Scientist: The target is the bacterial ribonuclease VapC: MSKNLILDTCALVWLVADDERLSMTARKEIEAAELVFVSPISAWEVSLKAARGGLELPLPPLEWFNRALVAHHLVLANLSVEIMVAANQLPWHHRDPADRFIIATAKQEGLAIVTADARFAAYEVDSIK

The starting design is a 63-residue minibinder: MSELEEAIVITIIDIAELKKELIKAIKSADSSKENPQKIYRLRLKIRRAEAFLEHLIKKLAAQ

Backbone model:
Amino acid sequence: MSKNLILDTCALVWLVADDERLSMTARKEIEAAELVFVSPISAWEVSLKAARGGLELPLPPLEWFNRALVAHHLVLANLSVEIMVAANQLPWHHRDPADRFIIATAKQEGLAIVTADARFAAYEVDSIK
Amino acid sequence: MSELEEAIVITIIDIAELKKELIKAIKSADSSKENPQKIYRLRLKIRRAEAFLEHLIKKLAAQ
Repeated sequence: MSKNLILDTCALVWLVADDERLSMTARKEIEAAELVFVSPISAWEVSLKAARGGLELPLPPLEWFNRALVAHHLVLANLSVEIMVAANQLPWHHRDPADRFIIATAKQEGLAIVTADARFAAYEVDSIK
Repeated sequence: MSELEEAIVITIIDIAELKKELIKAIKSADSSKENPQKIYRLRLKIRRAEAFLEHLIKKLAAQ
């Protein structure tokens, strides 16, 4: 059975940029998935990095994000109050608030996470590296 | 046209283009080991694009 996936922010950026840092395993899983989700928190992270000069985008961040969803057929996940609270109840293997929101989303919605970060595996959620 | 309606139209066009590529690959006389892989990958891309389209249509209907 195919899995539904959620991308972490790095995986999203690498997918859109066709960056080799996104593994062939991850690319095959994305191709095979029925639905692939992206959290609104990734738009916040991308815009923050772009504002600080850590990420160069060919478009304004909002336009880039919205076009990425359509071009790559990605579904915007909900970021509910429930998910935000649940993120602070996770064990502290990973401290980044944005990644914790993605992990909490994945756990609530039964999604596998596409991420290169080995720490995600500690959260009883499937991860694809 | 709203952003959601635009996304639906773009996705319909994407699916049509992928199906044209699939037909071309199926009809290809150049039978290499890469051709069956290309057909398989195109079928997967179409399936996911159609699932995404279904999601957008449901979202529009819920408005």

Where do they meet?

Colleague: The site spans the target's I30 to V36 and V70 to V75, each stretch running from a helix into a loop. The binder's first helix brings A7 and I10 against target V70, and D14 against target H73. Its second helix, from R41 to H55, lies across both stretches. All structures and binding effects here are computed, not measured.

Scientist: The first round makes the binder replacement F52S. Is that a stronger or weaker binder than the baseline, our best design so far?

Colleague: A far weaker one, by prediction. F52 rests on the target's V70, H73, L74 and V75, while the serine variant has no reliable bound arrangement. Small, polar serine probably cannot cover that largely hydrophobic patch.

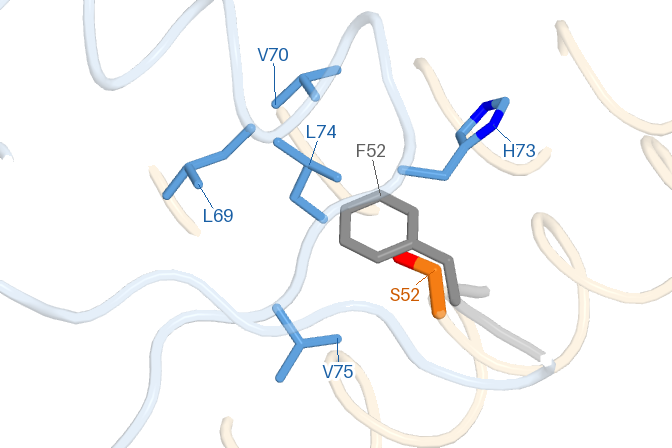
F52S beside target L69, V70, H73, L74 and V75, with the old side chain gray, the new one orange and target residues blue. The close-ups each come from a single predicted structure, whose polar contacts are dashed; the description keeps to bonds found in a majority of the models.

Scientist: Does the R48L variant hold onto the target as well as before?

Colleague: No, it is expected to hold far less well. R48 hydrogen-bonds to the backbone of target I30, H72 and H73 and lies against A33, E34 and V36. Leucine's side chain cannot make such bonds, which may be why this variant finds no convincing placement.

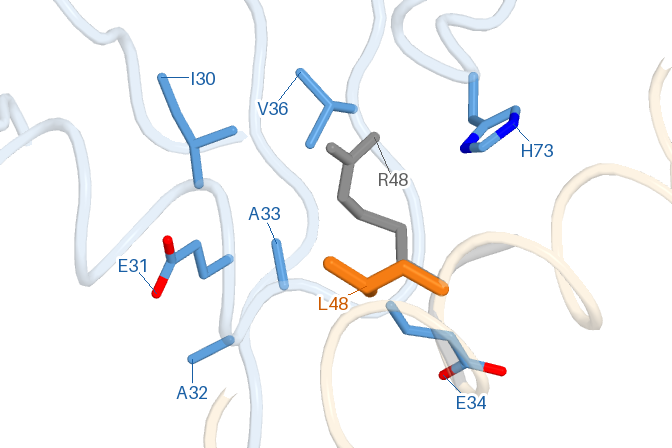
R48L laid onto the earlier pose, near target I30 to E34, V36 and H73.

Scientist: Which way does L18F shift predicted affinity?

Colleague: Upward. L18, in the first helix, has no lasting target contact, whereas phenylalanine reaches target H73, plausibly because a broad ring suits histidine. Binder R48 gains contact with target I30 but loses its bond to H73, and binder A51 leaves target E34. L18F joins the baseline.

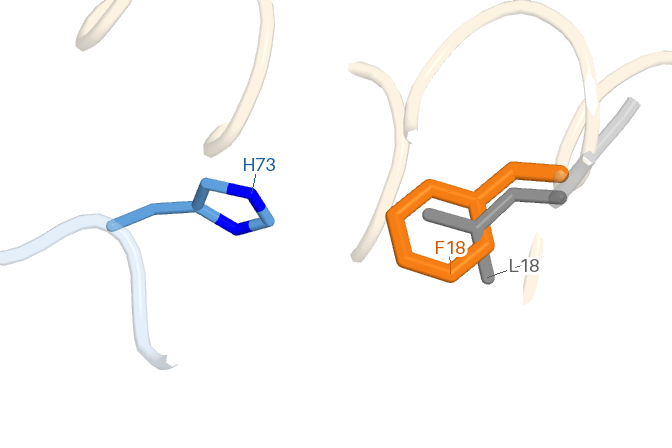
L18F beside target H73.

Scientist: Is E54K stronger or weaker than that baseline?

Colleague: Neither; modelled binding is about equal. Neither glutamate nor lysine steadily touches the target from this second-helix position, and E54 stays.

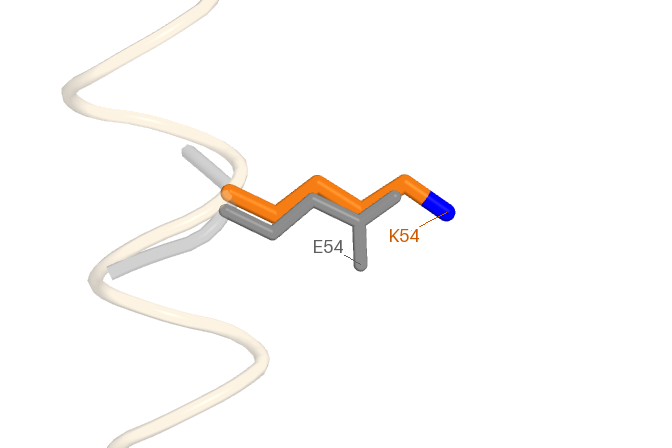
E54K, with no target residue close enough to draw.

Scientist: Does I12K hold on as well as before?

Colleague: Yes, and even better in the prediction, so it is kept. Neither residue engages the target from this spot in the first helix. Elsewhere, binder R48 gains contact with target A33 and recovers its bond to the H73 backbone, while binder A51 returns to target E34. The contacts don't explain how lysine brings this about.

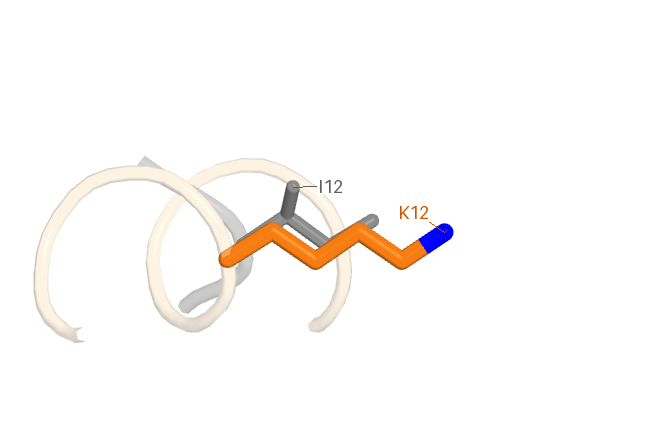
I12K, with no target residue in drawing range.

Scientist: Predict the direction for L44I, K45A and R48H together.

Colleague: Downward; affinity likely drops sharply. Binder position 44 keeps target E31 but loses A32, and position 45 gives up a faint touch on E31. Histidine bonds to the target backbone at A33, E34 and H73, where arginine reaches I30, H72 and H73. Binder A49 also loses target H73, and binder F52 loses target V70. This round alone cannot apportion the blame.

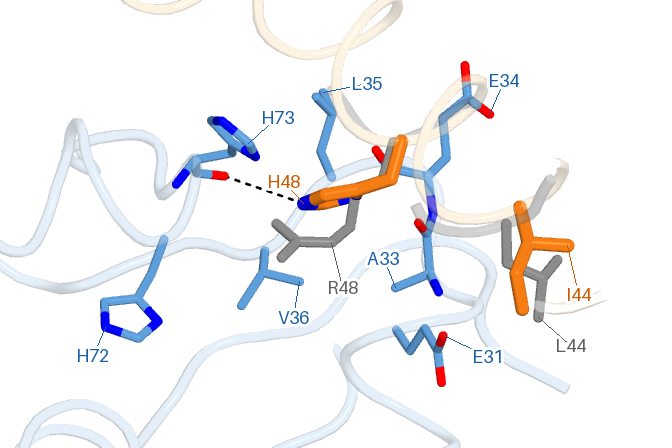
R48H and L44I near target E31, A33 to V36, H72 and H73.

Scientist: Which describes E17R, stronger or weaker?

Colleague: Neither; it is predicted to bind comparably. This first-helix position makes no stable target contact with either charge, so the baseline stands.

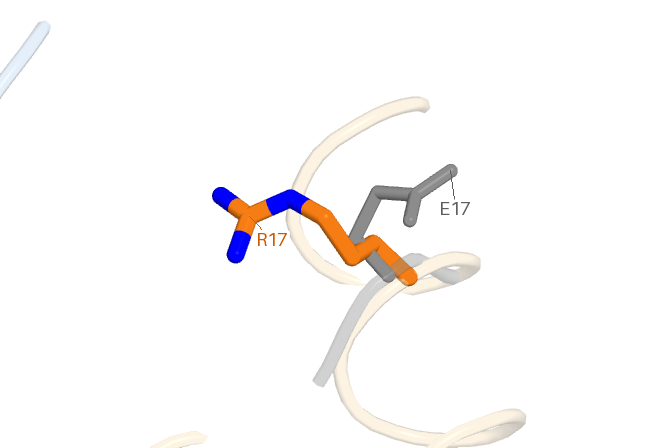
E17R, with no target residue near enough to show.

Scientist: With E34K in the binder's own loop, does it hold on as well?

Colleague: Yes, about as well, as computed. The old and new side chains both lack a regular partner on the target, and the replacement isn't kept.

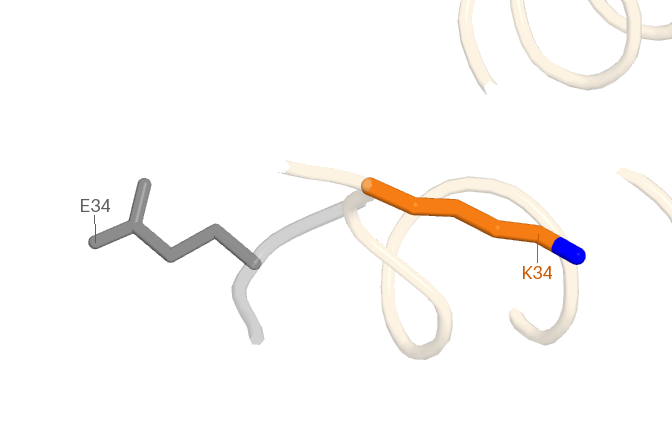
Binder E34K, with the old binder laid onto the new pose and no target residue nearby.

Scientist: Where does A49Q send affinity?

Colleague: Steeply downward, the prediction says. Binder A49 sits against target H73, and with glutamine no dependable complex emerges. The space probably fits a methyl group but not a much longer side chain.

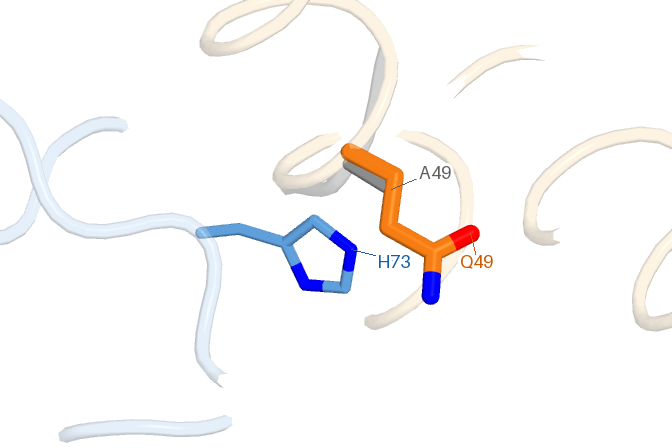
A49Q beside target H73.

Scientist: Is F18Y a stronger binder or a weaker one?

Colleague: Neither; expected binding is similar. Both rings lean on target H73, suggesting that the added hydroxyl matters little. F18 remains.

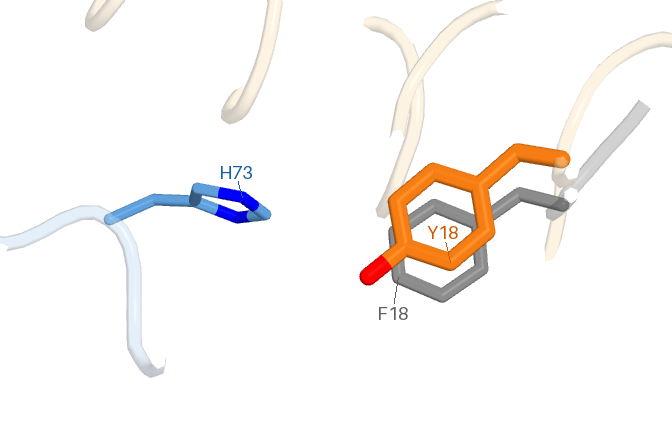
F18Y next to target H73.

Scientist: Does P36K keep the same hold?

Colleague: Yes, roughly the same predicted hold. Early in the second helix, neither proline nor lysine has a persistent target contact, and proline stays.

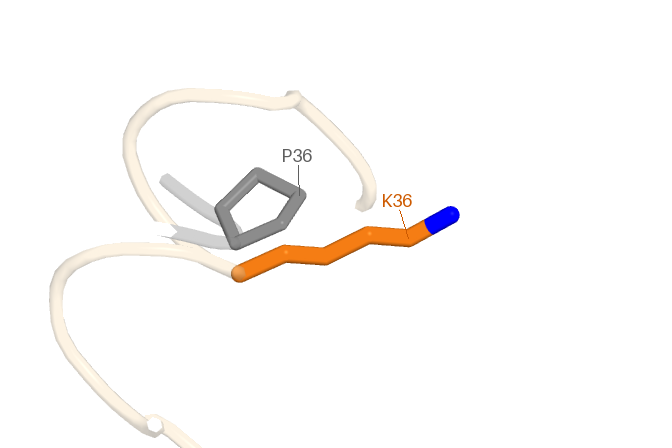
P36K, with no target residue close enough to appear.

Scientist: Predict how F52V shifts affinity.

Colleague: Downward; it likely drops. Valine keeps target H73 and V75 but misses V70 and L74. Binder A7 also loses target V70, and binder R48 loses target A33. The fall is milder than with serine, so hydrophobicity and size both seem to count.

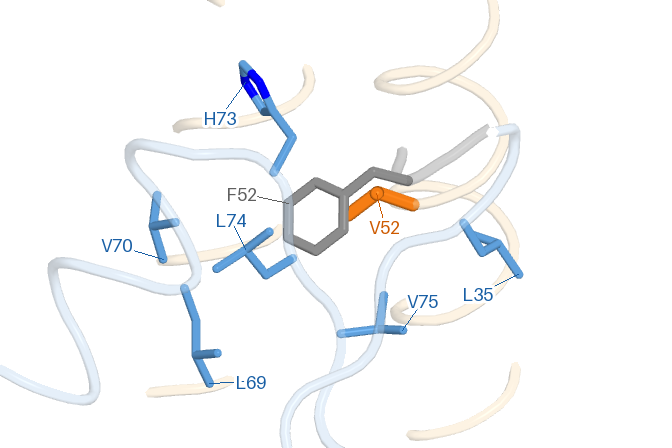
F52V among target L35, L69, V70 and H73 to V75.

Scientist: The next round combines A7S, R41A and K45E. Stronger or weaker?

Colleague: Much weaker, as modelled. Binder position 7 still meets target V70, and position 41 only grazes target E31 before and after. At 45, a lysine brushing E31 becomes a glutamate pressed against it. Repulsion between the acids is a plausible cause, though no variant isolates it.

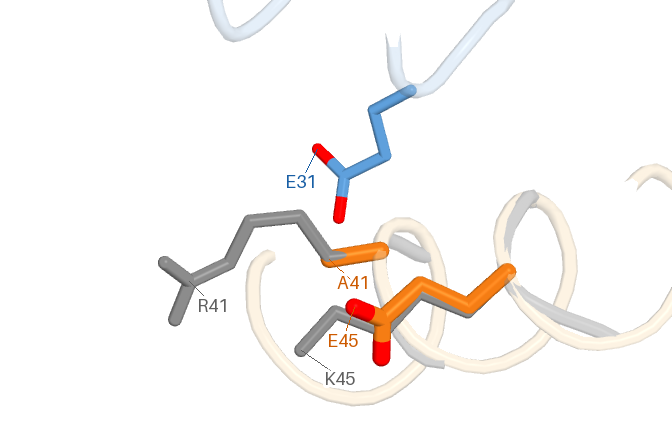
K45E and R41A around target E31.

Scientist: Does L44I alone hold on as well as the baseline?

Colleague: No, its predicted hold is far poorer. Leucine covers target E31 and A32, isoleucine only E31, and binder A7 loses target V70. Branching nearer the backbone apparently fits badly here. This replacement could thus explain much of the earlier drop with K45A and R48H.

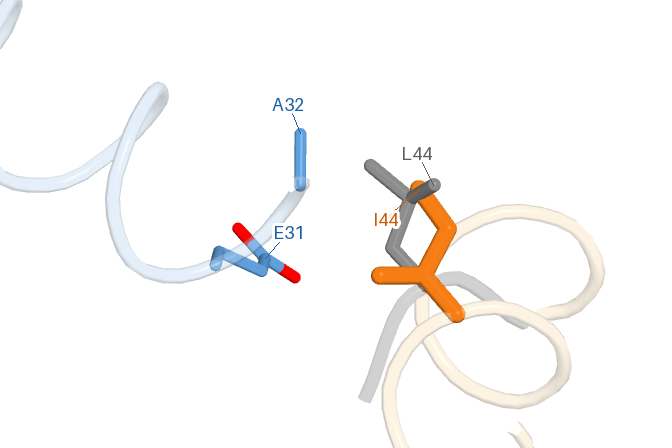
L44I beside target E31 and A32.

Scientist: In which direction does R48Y move affinity?

Colleague: Downward, with a large expected loss. Arginine bonds to the target backbone at I30, H72 and H73, while the tyrosine variant cannot be placed with confidence. A rigid ring with a hydroxyl presumably cannot mimic arginine's flexible reach and spread of hydrogen-bond donors.

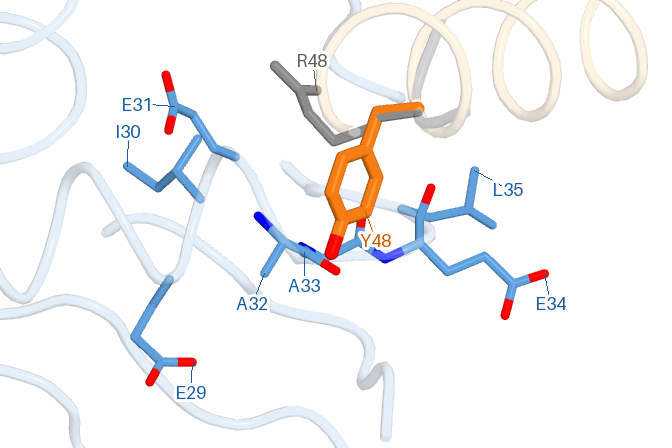
R48Y laid onto the earlier pose, near target E29 to L35.

Scientist: Do A7V, D14N and A51L together make a stronger or weaker binder?

Colleague: A weaker one, by prediction. Binder positions 7 and 51 still touch target V70 and E34, respectively. Asparagine keeps aspartate's hydrogen bond to target H73 but no longer nestles against it. Binder F52 loses target V70, while binder R47 gains a bond to the target's A33 backbone. No single replacement can be blamed.

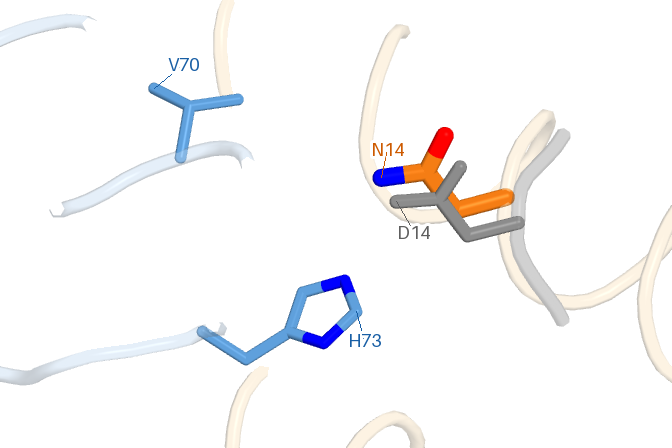
D14N near target V70 and H73.

Scientist: With Q37D, K45R and A51R, does the binder hold on as well as before?

Colleague: Yes, and it is predicted to hold better, so all three are kept. Position 37 has no steady target contact either way. R45 settles against target E31, which lysine only skims. R51 retains alanine's contact with target E34, adding a salt bridge to it and a hydrogen bond to the A33 backbone. Binder R47 loses its bond to target A32, and binder F52 loses target V70. Pairing arginines with acids may outweigh those losses, but the individual contributions are unresolved.

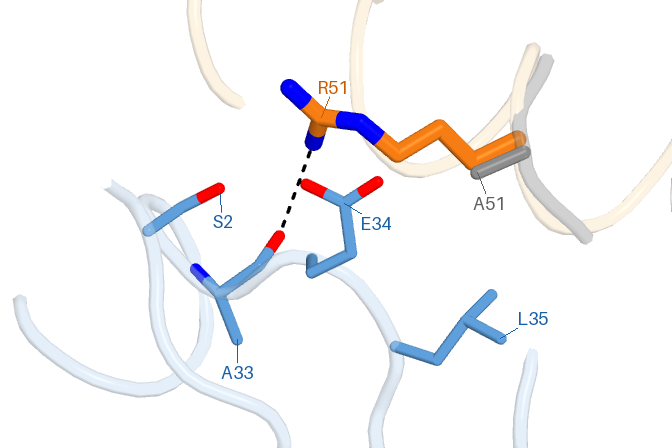
A51R near target S2, A33, E34 and L35.

Scientist: Which design is best overall?

Colleague: The one carrying I12K, L18F, Q37D, K45R and A51R. It is predicted to bind far better than the start, with a confidently modelled interface.

Its sequence is: MSELEEAIVITKIDIAEFKKELIKAIKSADSSKENPDKIYRLRLRIRRAERFLEHLIKKLAAQ

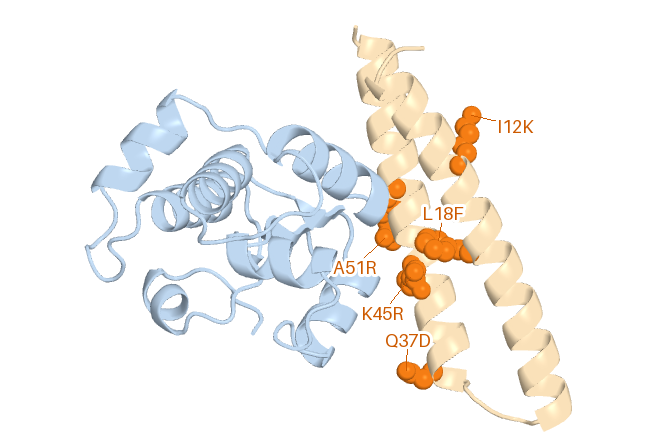
The whole final complex, with the target pale blue, the binder pale orange and side chains that differ from the start as orange spheres.

Scientist: What does this target want from a binder?

Colleague: The predictions favor a second helix with arginine at 48 to bond to the target backbone, and a large hydrophobic ring at 52 over target H73 to V75. They favor leucine at 44, reaching target A32, and a small alanine at 49 against target H73. From the first helix, D14 and an aromatic ring at 18 also meet that histidine, while A7 and I10 cover target V70.

Opposite the target's acidic E31 and E34, they favor arginines at binder 41, 45 and 51, though that evidence comes from combined replacements. Lysine at 12 is preferred for unclear reasons, while other single replacements away from the interface change little. They argue against shrinking F52, exchanging R48 for leucine or tyrosine, putting isoleucine at 44 or glutamine at 49, and probably against placing an acid beside target E31.